A nanobody against archaeal elongation factor 1-beta

The nanobody covered a surface of beta strands on elongation factor 1-beta from a Thermoproteota archaeon, where hydrophobic side chains lie among charged and polar ones. All structures and changes in binding described here came from computation, not experiment.

Target sequence: MGSVLMEIRVLLEVETDHEKVLESIRDSLSVSNAELLDFNKVPIAFGIEALNLLIRAPEEEEITTKVLDGIKNVEGVSSVEIGRTSRM

Starting nanobody (VHH): QVQLVETGGGLVQPGGSLRLSCAASGFTVSDYAIGWARQVPGKGLEWVSYILTSGNTVYQDSVKGRFTISRDNAKSTVYLQMNSLKPEDTAVYYCATTGLWDEEDPSGSSWGQGTQVTVSS

The two are predicted to dock like this:
Amino acid sequence: MGSVLMEIRVLLEVETDHEKVLESIRDSLSVSNAELLDFNKVPIAFGIEALNLLIRAPEEEEITTKVLDGIKNVEGVSSVEIGRTSRM
Amino acid sequence: QVQLVETGGGLVQPGGSLRLSCAASGFTVSDYAIGWARQVPGKGLEWVSYILTSGNTVYQDSVKGRFTISRDNAKSTVYLQMNSLKPEDTAVYYCATTGLWDEEDPSGSSWGQGTQVTVSS
């Protein structure tokens, strides 16, 4: 059984509580049997922050799309970009 | 400016050991998940191990029990101790951080050039 490791960058809406966003992201990931392994927060400008996520997910068809779509729908998320992905 | 430099690769016999080093500058290593990925000839890039901001570690199944990742915050360095090496471990090993891997930057803002590990029987 294989897994995939995904790096995802999430831009947050202005003055967004990143802790609430992370909770919602974790809930979304559990629907896809994925797990948030780690994150870091980076200030961008004028109250805008980004979350860099490290995510482990099952190696399945369209898993990347499912994960990205789930995160895009979280309240407070303005954009989502995928970075590096790697098989386990 | 952010910089990652990998060292410690080389030629080793099966069963042997190597320790890779990733010297980091321009950021605080404990603020990022930092890890190792490898490029096996003819295959895609695969991750090997990460040390997380919490200090917890994760490993690819094929290296568990043989490889150990560690971090020395005072030296801004991450290590990969590789024991019981096998021919299938032959690859170029890259150090990387979450959010700092940039495969789309042709200007060479990649944070490491990689270090070759060759395990020959």
């Amino acid at each position: 059984m294989g897994s995939v490791l995904m790096e995802i960058r999430v831009l947050l809406e202005v003055e967004t509580d990143h802790e609430k966003v992370l909770e919602s992201i974790r809930d979304s990931l559990s629907v896809s049997n994925a797990e948030l392994l780690d994150f870091n927060k980076v200030p961008i400008a004028f109250g805008i922050e980004a979350l860099n996520l490290l995510i482990r997910a099952p190696e399945e068809e369209e898993i990347t799309t499912k994960v990205l779509d789930g995160i895009k729908n979280v309240e407070g998320v303005s954009s989502v970009e995928i970075g590096r992905t790697s098989r386990m | 400016q952010v910089q990652l430099v990998e060292t410690g690769g080389g030629l080793v016999q099966p069963g042997g050991s190597l320790r890779l080093s990733c010297a980091a500058s321009g950021f605080t290593v404990s603020d990022y998940a930092i890890g190792w990925a490898r490029q096996v000839p003819g295959k895609g890039l695969e991750w090997v191990s990460y040390i997380l901001t919490s200090g917890n570690t994760v490993y690819q199944d094929s290296v568990k029990g043989r490889f150990t990742i560690s971090r020395d915050n005072a030296k801004s360095t991450v290590y990969l101790q590789m024991n019981s090496l096998k021919p299938e471990d032959t690859a170029v090993y890259y150090c990387a951080t979450t959010g700092l891997w940039d495969e789309e930057d042709p200007s060479g803002s990649s944070w490491g050039q990689g270090t070759q590990v060759t395990v020959s029987s």

Residues are numbered sequentially along each chain, not by an antibody scheme. Each trial mutated the baseline, the best design up to that point, and was compared with it.

Trial 1 combined V58L in CDR2 with G99E in CDR3 and was predicted to be harmful. Binder Val58 had grazed target Arg56, and the backbone of binder Gly99 had hydrogen-bonded to target Arg9. The variant could not be placed reliably, so neither mutation could be singled out.

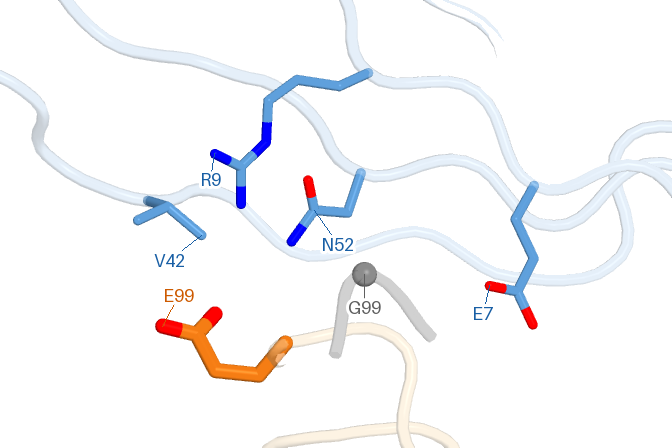
G99E, with the old residue in gray, the new one in orange, and target Glu7, Arg9, Val42 and Asn52 in blue. Dashes in these pictures mark polar contacts in a single prediction; the discussion ignores those that don't recur across predictions.

Trial 2 made T53I in CDR2 and L100F in CDR3, and the modelled interaction got weaker. Binder Thr53 had hydrogen-bonded to target Asp38, while binder Leu100 had no consistent contact. Losing the threonine hydroxyl may have mattered, but there was no dependable pose to confirm it.

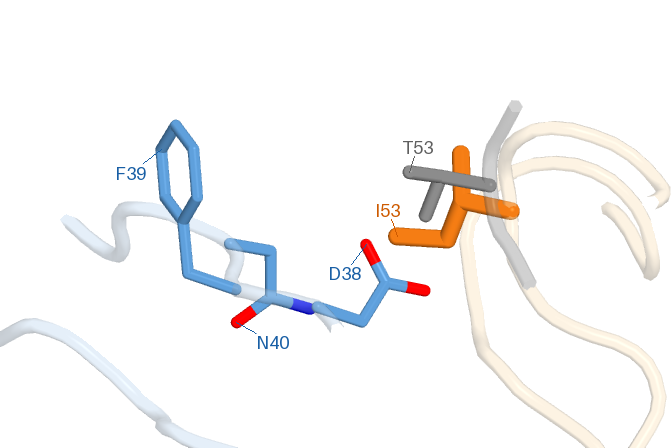
T53I beside target Asp38, Phe39 and Asn40.

In trial 3, L52I in CDR2 and L100Y were predicted to be harmful. Binder Leu52 had rested against target Leu37 and Asp38. Isoleucine branches closer to the backbone and might fit there less well, but the variant's placement was uncertain and the cause remained open.

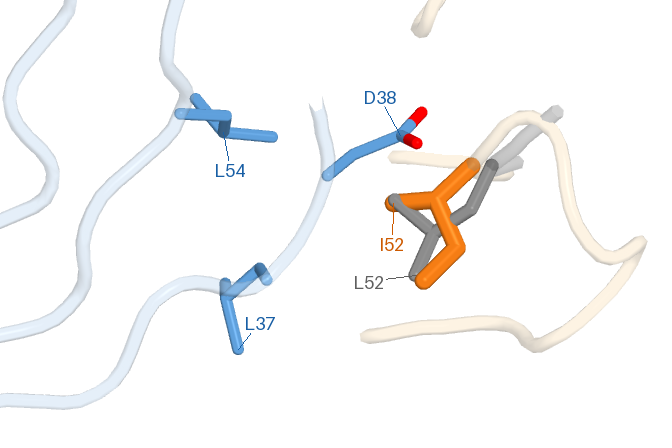
L52I beside target Leu37, Asp38 and Leu54.

Trial 4 made T53K alone, and the modelled interaction got stronger. Like threonine, the lysine lay against target Asp38 and bonded to it through the backbone. It added a salt bridge to that aspartate and a hydrogen bond to the backbone of target Phe39, so a long, positive side chain appeared to suit this acidic spot. Binder Asp31 and Thr98 also gained contacts, with target Asn40 and Leu54 respectively. T53K entered the baseline.

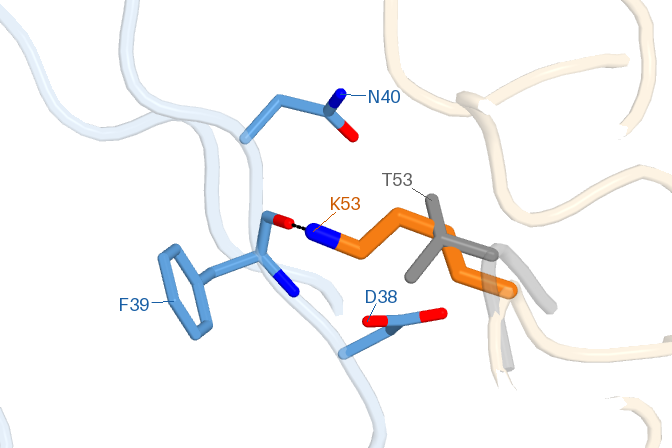
T53K beside target Asp38, Phe39 and Asn40.

Trial 5 paired D31G in CDR1 with G99L and was predicted to be helpful. Binder Gly99 had only brushed target Asn52 in this baseline. The leucine made a backbone hydrogen bond to that residue and settled against target Asp38, Phe39, Asn40, Leu53 and Leu54. Binder position 31 kept its backbone bond to target Asn40, though neighboring Tyr32 lost its contact there. Filling space with leucine was the likelier explanation, but the mutations were not separated. Both were carried forward.

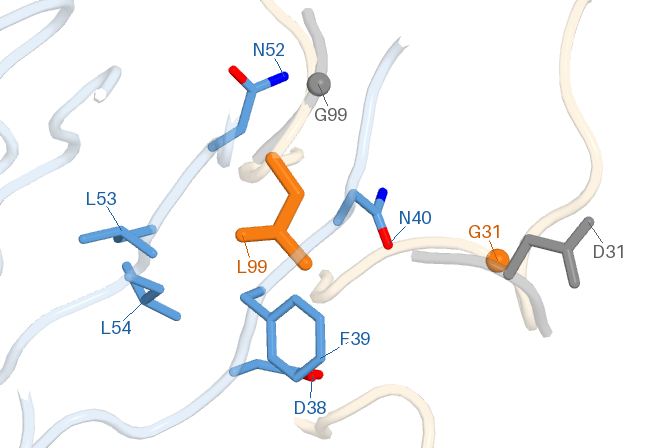
G99L and D31G with target Asp38, Phe39, Asn40, Asn52, Leu53 and Leu54.

Trial 6, L100W with W101N in CDR3, was predicted to be harmless but brought no gain. Binder Trp101 had covered target Ile8, Arg9, Glu81, Ile82 and Gly83. The pose shifted and the new Trp100 took over that patch, while binder Asn101 found no lasting partner. One tryptophan seemed to stand in for the other, and the baseline was kept.

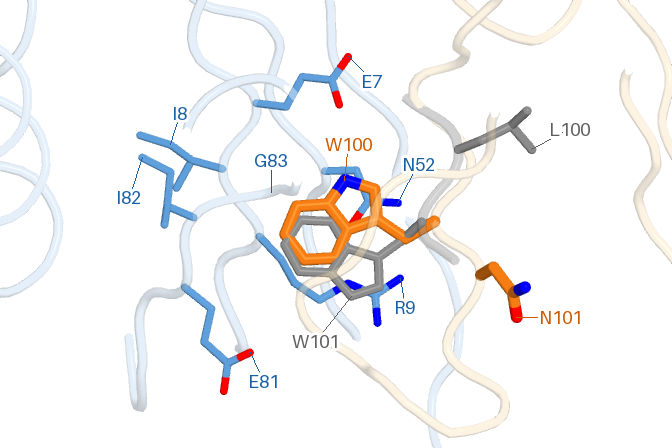
L100W and W101N with target Glu7, Ile8, Arg9, Asn52, Glu81, Ile82 and Gly83.

In trial 7, G31S and the CDR3 mutation E104D left the modelled interaction about the same. Binder Ser31 kept the backbone bond to target Asn40, and neither acid at binder position 104 engaged the target steadily. A salt bridge from binder Glu103 to target Arg9 disappeared without evident net cost. Neither mutation was adopted.

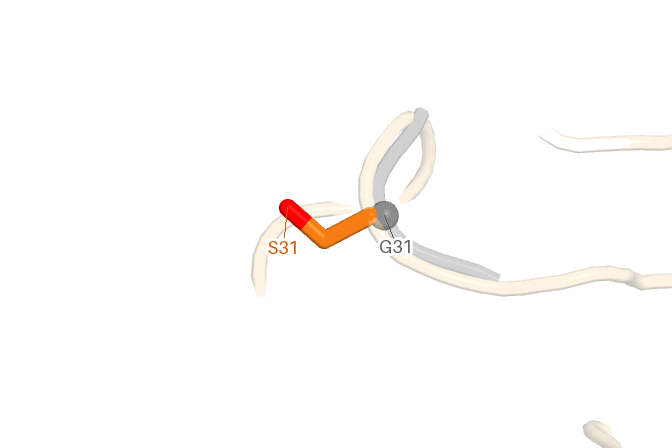
G31S, with no target residue near enough to be drawn.

Trial 8 introduced Y50Q and V58Q in CDR2, and the modelled interaction got much weaker. Binder Tyr50 had leaned on target Leu5, and binder Val58 on target Leu37. No reliable pose emerged, plausibly because polar amides were poor partners for these leucines.

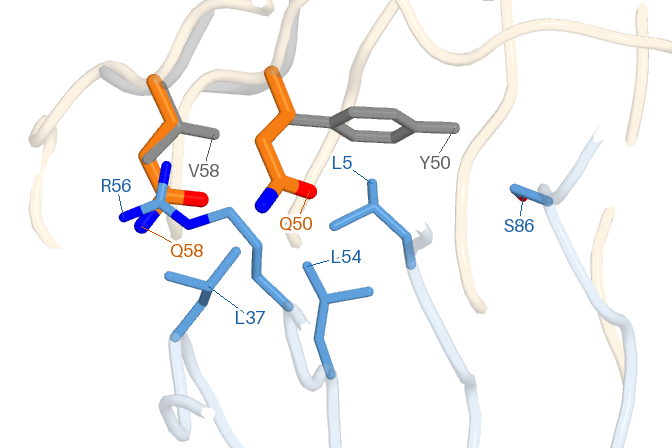
V58Q and Y50Q, overlaid on the baseline pose, with target Leu5, Leu37, Leu54, Arg56 and Ser86.

Trial 9 combined Y50K with S110N in CDR3 and was predicted to be very harmful. Binder Ser110 had only skimmed target Arg84, whereas the lysine replaced a ring lying on target Leu5. A charge on that hydrophobic patch was a reasonable suspect, although the variant could not be positioned with confidence.

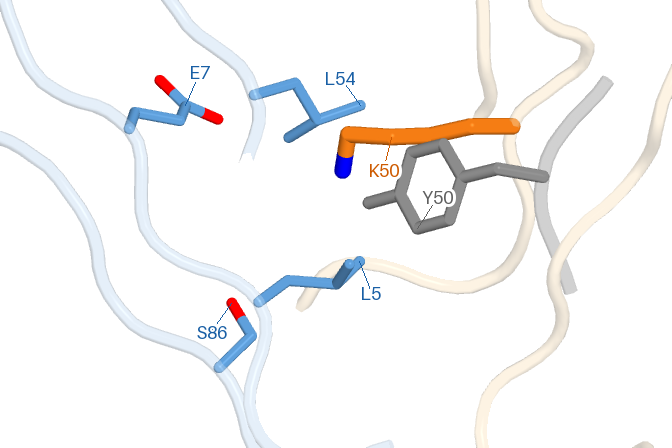
Y50K beside target Leu5, Glu7, Leu54 and Ser86.

Trial 10 made the reversion K53T, which weakened the modelled interaction. Threonine still hydrogen-bonded to target Asp38, but the salt bridge and the contacts with target Phe39 and Asn40 were gone. This agreed with trial 4, and lysine stayed in the baseline.

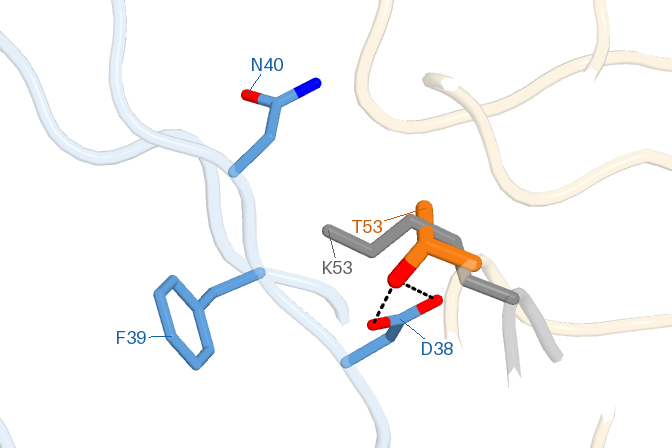
K53T beside target Asp38, Phe39 and Asn40.

Trial 11 combined K53T with Y50L, and the modelled interaction got stronger. Since K53T alone had been predicted to harm the same baseline, the gain pointed to Y50L. Its own contacts did not explain this, as binder Leu50 only grazed target Leu5 and Leu54. The smaller side chain may have let the surfaces settle differently: binder Glu46 gained a salt bridge to target Arg87, binder Val58 reached target Met88, and binder Leu99 added a backbone bond to target Asn40, although binder Gly31 and Trp47 lost hydrogen bonds. Both mutations were carried forward.

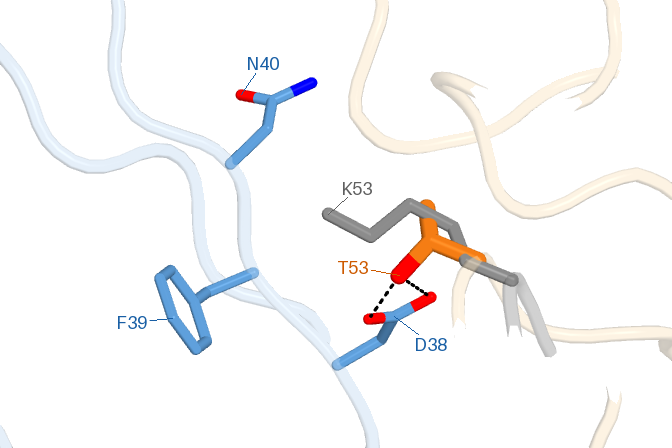
K53T with target Asp38, Phe39 and Asn40 nearby.

In trial 12, V58I and the CDR3 mutation T97S were predicted to be helpful. Binder Ile58 touched target Leu37 and Met88 as valine had, and binder Ser97 kept the backbone bond to target Arg84. Binder Leu50 now sat against target Leu5 and Met88, and binder Gly31 regained its bond to target Asn40. A snugger hydrophobic cluster was a plausible reason, though either mutation could have contributed. Both joined the baseline.

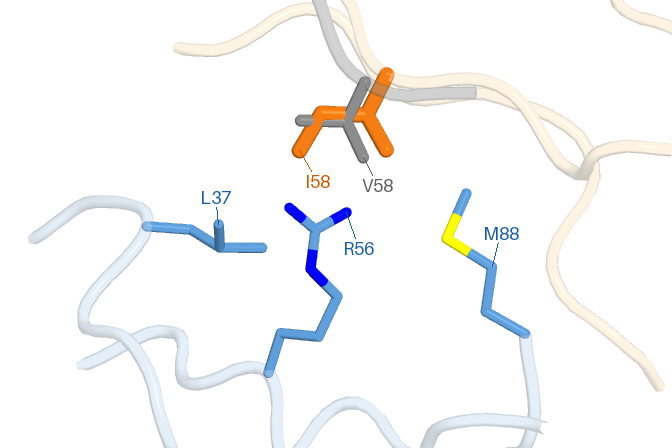
V58I beside target Leu37, Arg56 and Met88.

Trial 13 made A33W in CDR1 and L99Y, and the modelled interaction got far weaker. Binder Ala33 had lain just within reach of target Asp38 and Leu54, both also contacted by binder Leu99. Two aromatic rings probably overcrowded this area, but no trustworthy pose was available to show it.

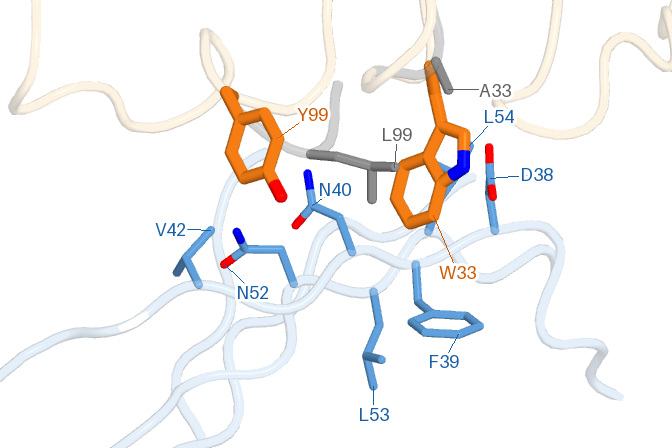
L99Y and A33W, overlaid on the baseline pose, with target Asp38, Phe39, Asn40, Val42, Asn52, Leu53 and Leu54.

Trial 14, Y59R in CDR2 with T98V in CDR3, was predicted to be neutral. Either residue at binder position 59 merely brushed target Met88. Binder Val98 lay against target Glu7 and Leu54 like the similarly shaped threonine, suggesting that the hydroxyl was dispensable. The baseline did not change.

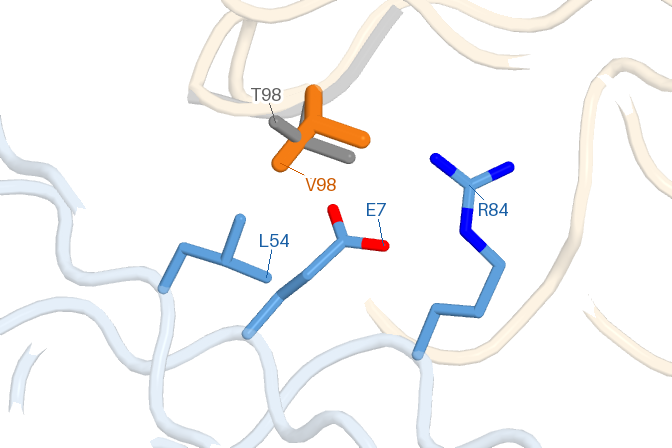
T98V beside target Glu7, Leu54 and Arg84.

Trial 15 paired T98H with G108Y in CDR3 and was predicted to be very harmful. Binder His98 kept the contacts with target Glu7 and Leu54 and added a hydrogen bond to the glutamate, while binder Tyr108, like glycine, hardly reached target Arg84. Among other shifts, binder Leu50 lost target Leu5 and binder Gly31 lost target Asn40. The contacts did not explain so large a drop; extra bulk or the loss of glycine's flexibility may have strained the loop.

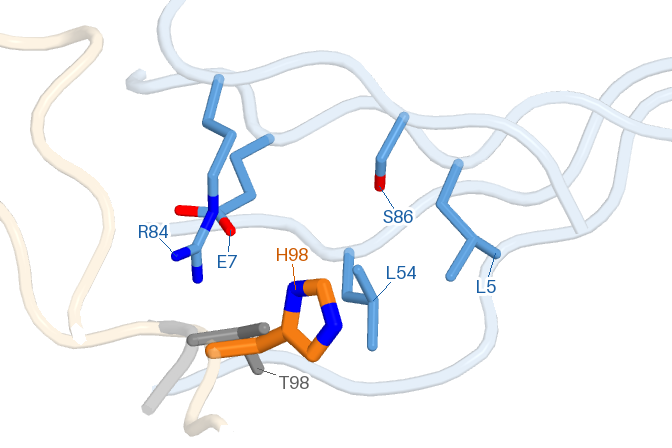
T98H beside target Leu5, Glu7, Leu54, Arg84 and Ser86.

In trial 16, L50I and the CDR3 mutation S107E left the modelled interaction essentially unchanged. Binder Ile50 stayed on target Leu5 and traded target Met88 for Leu54, while binder Glu107 rested on target Gly83. Either aliphatic side chain seemed acceptable at position 50, and the mutations were not kept.

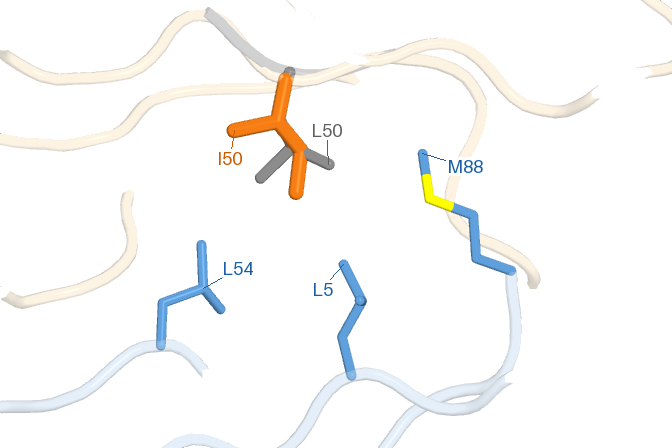
L50I beside target Leu5, Leu54 and Met88.

The best design came from trial 12. It differed from the start by D31G, Y50L, V58I, T97S and G99L, and its modelled interaction was far stronger, with a confidently predicted interface.

Final nanobody: QVQLVETGGGLVQPGGSLRLSCAASGFTVSGYAIGWARQVPGKGLEWVSLILTSGNTIYQDSVKGRFTISRDNAKSTVYLQMNSLKPEDTAVYYCASTLLWDEEDPSGSSWGQGTQVTVSS

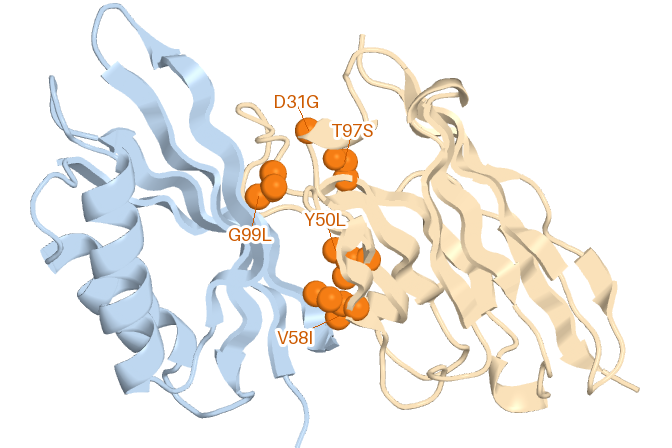
The final complex, with the target in pale blue, the binder in pale orange and the side chains that differ from the start as orange spheres.

Overall, the predictions favored medium-sized aliphatic side chains over the target's hydrophobic residues. That meant leucine or isoleucine at binder position 50 against target Leu5, isoleucine at 58 against target Leu37 and Met88, and leucine at 99 across the target strands bearing Asp38 and Leu54. Binder Trp47 covered target Leu5, Ser86 and Met88, and a CDR3 tryptophan, at 101 or 100, covered the patch around target Ile8 and Ile82.

At target Asp38, the predictions favored leucine at binder position 52 and a hydrogen-bond donor at 53. Lysine did better there than threonine in direct comparisons, but was never tried with binder Leu50. Binder positions 31 and 97 bonded through the backbone and accepted small residues, and 98 accepted threonine or valine. The changes to avoid, all inferred from paired mutations, were polar or charged residues facing target Leu5 and Leu37, a purely hydrophobic residue at binder position 53, an acid at 99, and bulky rings at 33, 98, 99 or 108.